# An antibody Fv against a YdhG-like domain-containing protein

The target is a YdhG-like domain-containing protein: MGIIDAHLERAATGNRAALSRVYAVAREATPDLTEGESYGMPALLYRGKGFVAALESKSHLGLYPFSGKVLPAISDRLAGFDWSQGALKFTAQHEIPDDLLHLIFETRRGEIDAQLDRKKR

The starting Fv, numbered sequentially along each chain: VH: QVQLVQSGAEVKKPGSSVKVSCKASGGFYFISATHWVRQAPGQGLEYLGYILDEPELSNYNEKFKGRVTITADKSTSTAYMELSSLRSEDTAVYYCAREVAIDDEDPHFYWGQGTMVTVSS VL: DVVMTQSPLSLPVTLGQPASISCRSSQSFDGDNGDSVLYWFQQRPGQSPRRLIYKDSNRYSGVPDRFSGSGSGTDFTLKISRVEAEDVGVYYCMQRSGSRLTFGQGTKLEIK

Every structure and binding outcome here comes from computation rather than experiment.

## Heavy CDR-H1 and CDR-H2

The first step is heavy Leu57Ile/light Asp35Thr. Heavy Leu57 grazes target Gly40, Met41 and Leu55, while light Asp35 has no stable contact. Predicted binding is essentially unchanged, so the starting design remains the reference, the best design so far. Isoleucine skims the same residues, suggesting that this edge accepts either shape.

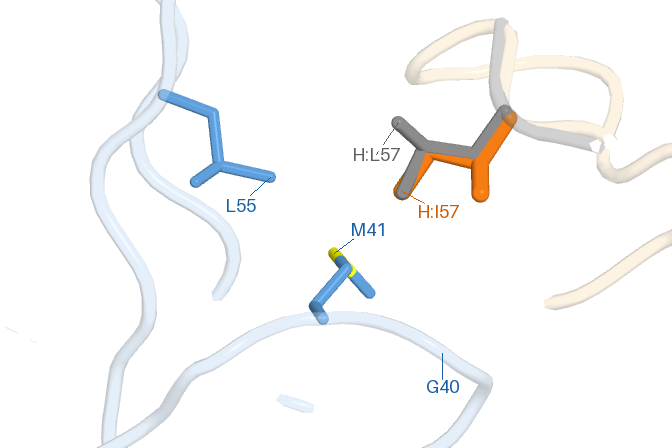
Heavy Leu57Ile beside target Gly40, Met41 and Leu55, with the old side chain gray, the new one orange and the target blue. Dashes in these pictures mark polar contacts in a single prediction; the text counts only contacts that most of the models share.

Next, heavy Phe30Leu/Leu57Ile repeats that mutation and replaces a ring lying against target Phe66, Ser67, Gly68 and Gln85. Predicted binding weakens. Leucine meets target Gly68, Gln85 and Gly86 but misses Phe66 and Ser67, and CDR-H2 loses some packing on target Met41 and Leu55. Both losses may contribute.

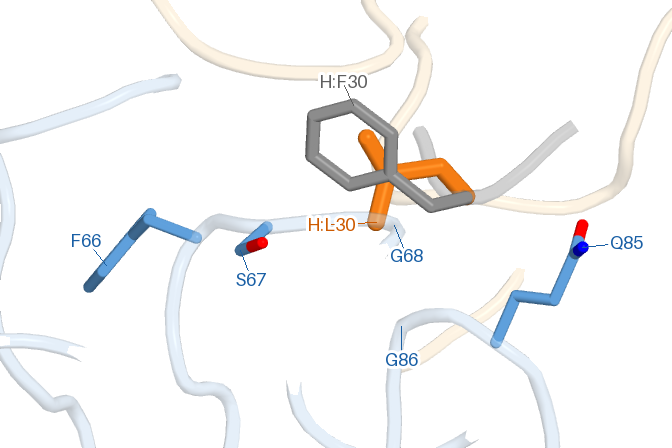
Heavy Phe30Leu with target Phe66, Ser67, Gly68 and Gln85.

Heavy Phe30Ser/light Asp32Gln removes the same ring, along with an aspartate that has no regular partner. Modelled binding holds level. Serine packs against target Ser67 and hydrogen-bonds to the Gly68 backbone, while heavy Ile31 gains target Phe66. These contacts may compensate for the ring, but the reference stays.

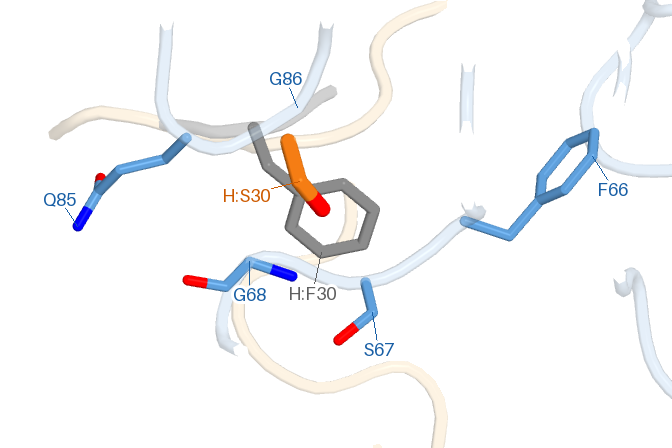
Heavy Phe30Ser near target Phe66, Ser67 and Gly68.

Heavy Phe30Gln/Glu54Val replaces that ring and a glutamate that hydrogen-bonds to target His60 and Tyr64. Binding is predicted to be much weaker. The complex cannot be modelled reliably, so contacts offer no explanation and neither mutation can be singled out.

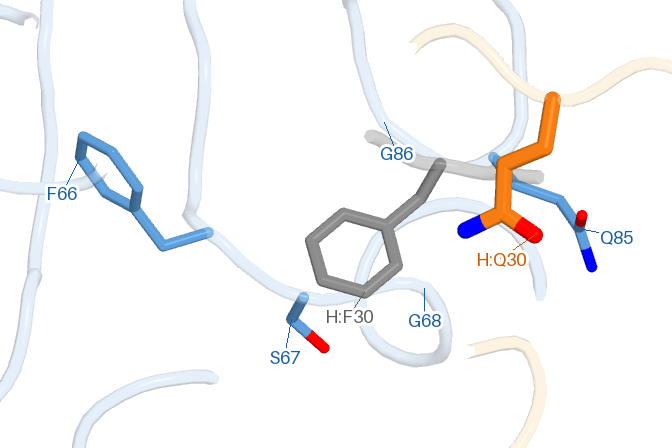
Heavy Phe30Gln overlaid on the reference pose, with target Phe66, Gly68 and Gln85.

Heavy Glu54Leu/light Ser99Asn changes the glutamate again, plus a serine bonded to the backbone of target Tyr39. The result is weaker computed binding. Asparagine keeps the backbone bond and adds packing, but leucine only brushes target Tyr64, and heavy Leu52 leaves target Met41. The likelier cost is the glutamate's hydrogen bonds, which a hydrocarbon side chain cannot make.

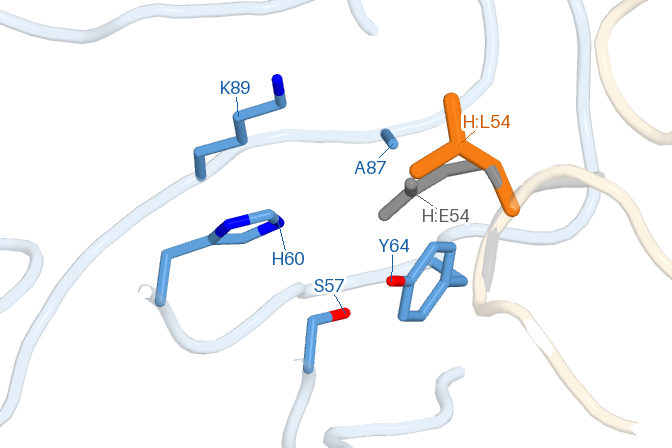
Heavy Glu54Leu facing target His60 and Tyr64.

## The loops around target Tyr39

Light Asp32Asn/Gly98Ser alters two residues without lasting target contacts. Predicted binding is stronger, and this design becomes the reference. Light Ser98, in CDR-L3, packs against target Glu37 and hydrogen-bonds to it and to the Gly40 backbone. Light Asn32 merely grazes target Gly48, and heavy Glu105 loses target Gln115 and Arg118. Serine's small hydroxyl side chain plausibly suits this polar stretch, although the two mutations are not tested separately.

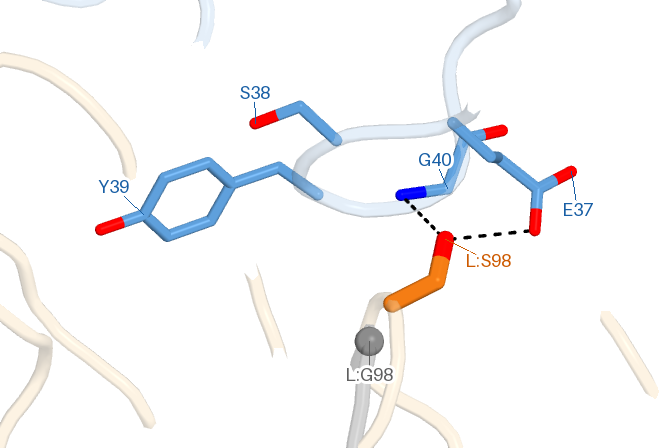
Light Gly98Ser alongside target Glu37, Ser38, Tyr39 and Gly40.

In CDR-H3, heavy Ala101Phe/Pro107Val changes an alanine that skims target Tyr39 and a proline that rests against it. Modelled binding comes out weaker. Phenylalanine reaches target Tyr39 and Phe66, but valine makes no stable contact and heavy Phe28 loses target Gln85. Extra bulk or the loss of proline's rigidity could be responsible.

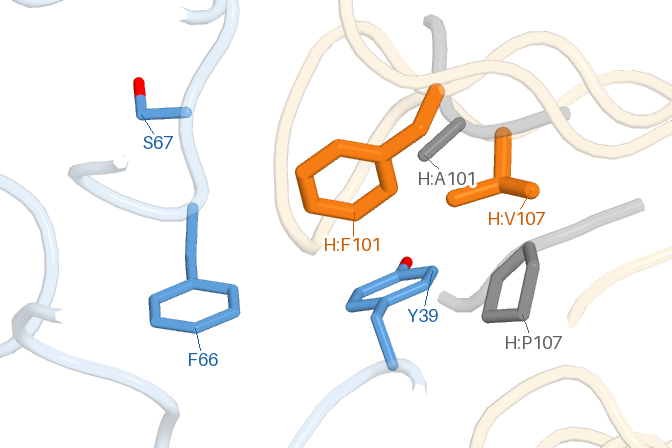
Heavy Ala101Phe/Pro107Val with target Tyr39, Phe66 and Ser67.

Heavy Phe30Trp/light Asp35Gly enlarges the ring on the target's Phe66–Gly68 and Gln85–Gly86 loops and removes a side chain grazing target Glu37–Tyr39. This step weakens predicted binding. Tryptophan keeps the old partners and adds target Tyr39, while glycine loses contact. The contacts do not clearly explain the decline, though glycine may loosen CDR-L1.

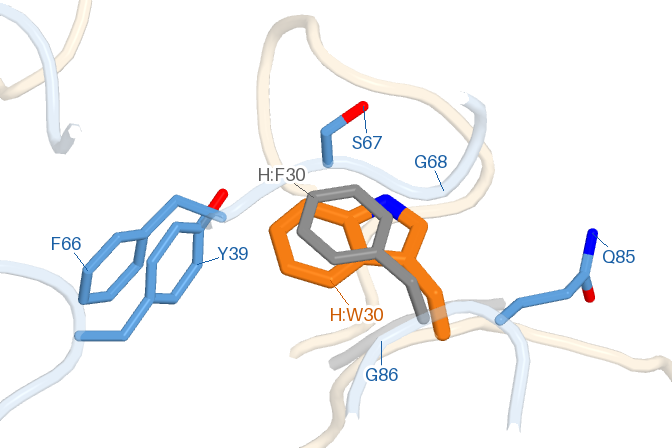
Heavy Phe30Trp among target Tyr39, Phe66, Gly68 and Gln85.

Heavy Ile31Trp/light Arg96Ile replaces two residues that both press on target Tyr39. Computed binding is far weaker. Tryptophan touches target Tyr39, Tyr64, Phe66, Ser67 and Gly86, but heavy Phe30 loses target Phe66 and Ser67, and light Ile96 has no steady partner. The large indole seems to displace its neighbour, and losing the arginine may add to the cost.

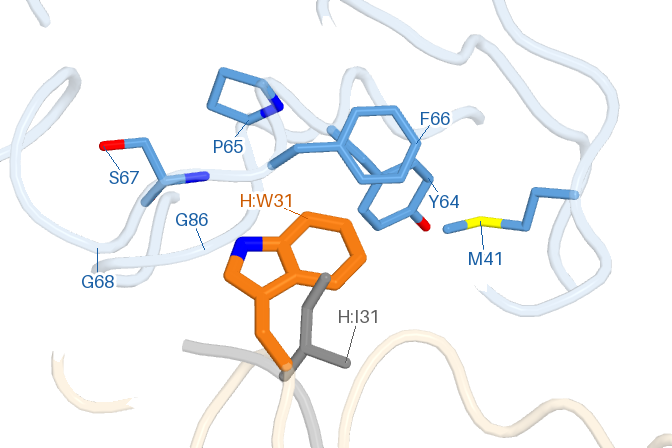
Heavy Ile31Trp with target Tyr64, Phe66, Ser67 and Gly86.

In heavy Glu99His/Asp103Ser, the original glutamate brushes target Tyr39 and the aspartate lies against target Lys69. Predicted binding hardly moves, and the reference stands. Histidine packs against target Tyr39 as light Arg96 lets go of it, and serine loses target Lys69. Gains and losses may cancel.

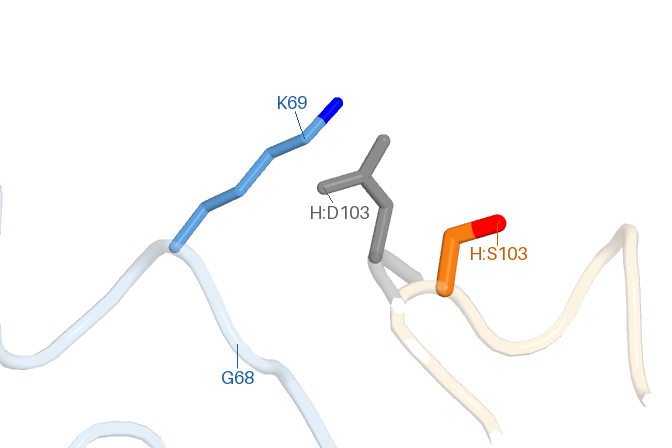
Heavy Asp103Ser beside target Gly68 and Lys69.

Heavy Ile31Val/Leu52Phe changes residues resting on target Tyr39 and Met41, respectively. Weaker binding is predicted. Valine retains target Tyr39, while phenylalanine packs against that tyrosine instead of Met41. Giving up the hydrophobic contact with methionine is a plausible cause.

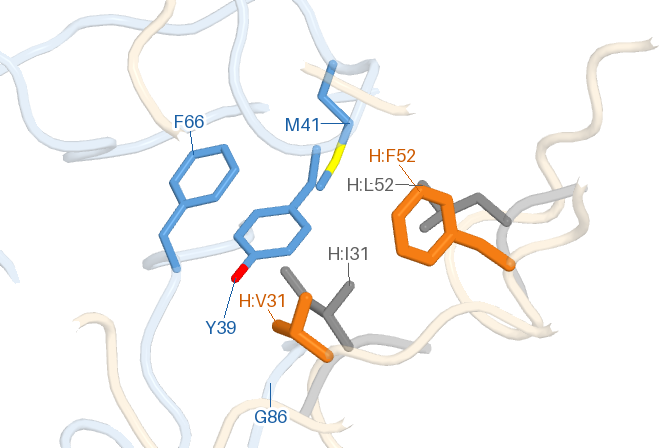
Heavy Ile31Val/Leu52Phe near target Tyr39 and Met41.

## Light CDR-L1 and the interface rim

Heavy Asp106Glu/light Asn32Asp lengthens an acid with no stable contact and reverses the earlier mutation beside target Gly48. Modelled binding is about the same, and neither mutation is kept. Heavy Glu106 stays unengaged, and light Asp32 only skims target Gly48 and Lys49. The tolerated reversal points to light Ser98 as the main source of the earlier gain.

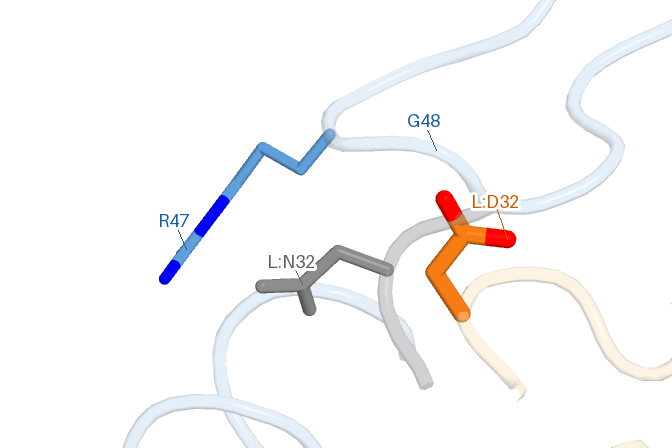
Light Asn32Asp next to target Arg47 and Gly48.

Heavy Ile31Val/light Gly34Ser again trims the isoleucine on target Tyr39 and gives an unengaged glycine a side chain. There is no appreciable change in predicted binding, so the reference remains. Valine keeps its contact, and serine hydrogen-bonds to the backbone of target Gly48 without evident benefit. Since valine appears tolerated, heavy Leu52Phe probably caused the loss in their earlier pairing.

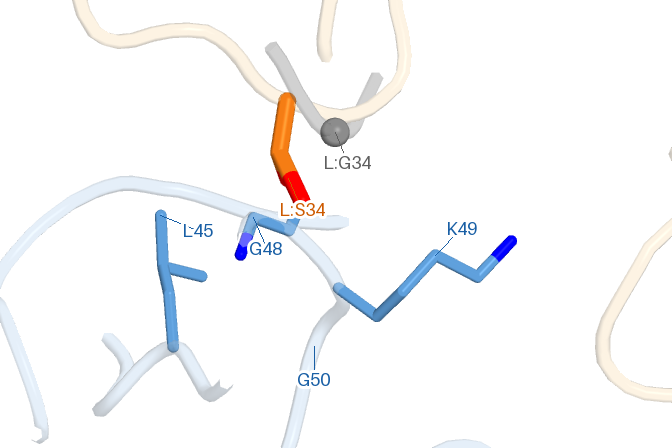
Light Gly34Ser with target Leu45, Gly48 and Lys49.

Heavy Phe28Thr/light Gly34Asp replaces a ring lying on target Gln85 and the same glycine. Computed binding strengthens, making this the new reference. Threonine scarcely reaches target Gln85, but light Asp34 hydrogen-bonds to target Ser38 and pairs backbone to backbone with target Glu37. Light Asn32 and Asp35 gain backbone bonds to target Glu37 and Gly48, respectively, while heavy Glu54 loses its bond to target His60. A better-seated CDR-L1 is the likely reason, though threonine may also contribute.

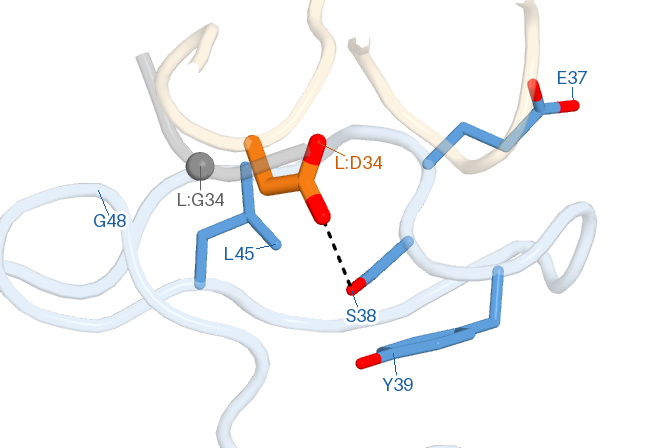
Light Gly34Asp alongside target Glu37, Ser38 and Gly48.

## Heavy CDR-H3 between target Tyr39 and Lys69

Heavy Ala101Ile/Asp103Ser changes the alanine grazing target Tyr39 and the aspartate that now shares a backbone bond with target Gly68 while touching Lys69. Predicted binding becomes much weaker. Isoleucine packs against target Tyr39 and serine still meets target Lys69, but the backbone bond disappears. Heavy Asp104 also loses target Glu111 and Gln115, and heavy Leu52 loses target Met41. Bulk at heavy 101 may shift the loop. The serine was tolerated earlier, but with a different partner mutation and reference, so it could share responsibility.

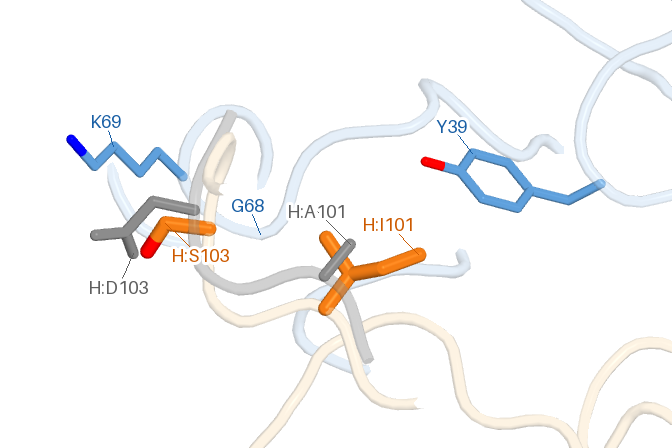
Heavy Ala101Ile/Asp103Ser with target Tyr39, Gly68 and Lys69.

## The whole interface

The best design carries heavy Phe28Thr and light Asp32Asn/Gly34Asp/Gly98Ser, and its predicted binding is far stronger than that of the start.

Its sequences: VH: QVQLVQSGAEVKKPGSSVKVSCKASGGTYFISATHWVRQAPGQGLEYLGYILDEPELSNYNEKFKGRVTITADKSTSTAYMELSSLRSEDTAVYYCAREVAIDDEDPHFYWGQGTMVTVSS VL: DVVMTQSPLSLPVTLGQPASISCRSSQSFDGNNDDSVLYWFQQRPGQSPRRLIYKDSNRYSGVPDRFSGSGSGTDFTLKISRVEAEDVGVYYCMQRSSSRLTFGQGTKLEIK

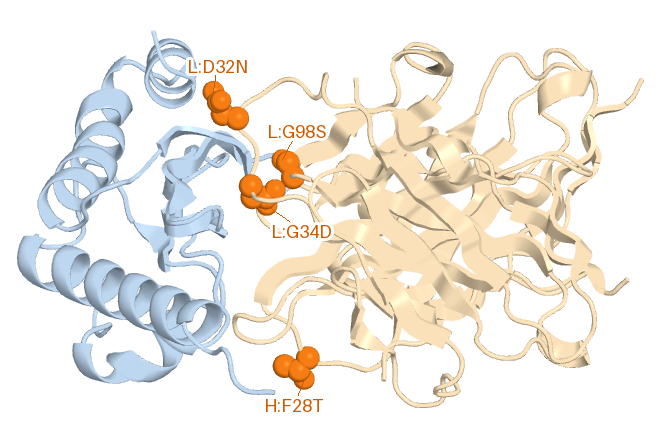
The final complex, with the target pale blue, the binder pale orange and the mutated side chains as orange spheres.

The predictions favor small polar residues that hydrogen-bond along target Glu37–Gly40, notably light Ser98 and Asp34, with light Arg100 forming a salt bridge to target Glu37. They also favor moderately sized aliphatic side chains around target Tyr39 and Met41: isoleucine or valine at heavy 31 and leucine at heavy 52, with light Arg96 also flanking the tyrosine.

Heavy Glu54 appears worth keeping for its hydrogen bond to target Tyr64, as do the acidic heavy Asp103 and Asp104 beside target Lys69. Heavy 30 follows no simple size rule: designs with phenylalanine or serine fare better than those with leucine or tryptophan.

The predictions disfavor added bulk at heavy 31, 52 and 101 and hydrophobic replacements at heavy 54, although each of these lessons rests on paired mutations. Above all, they argue against crowding target Tyr39 with larger side chains at the expense of existing contacts.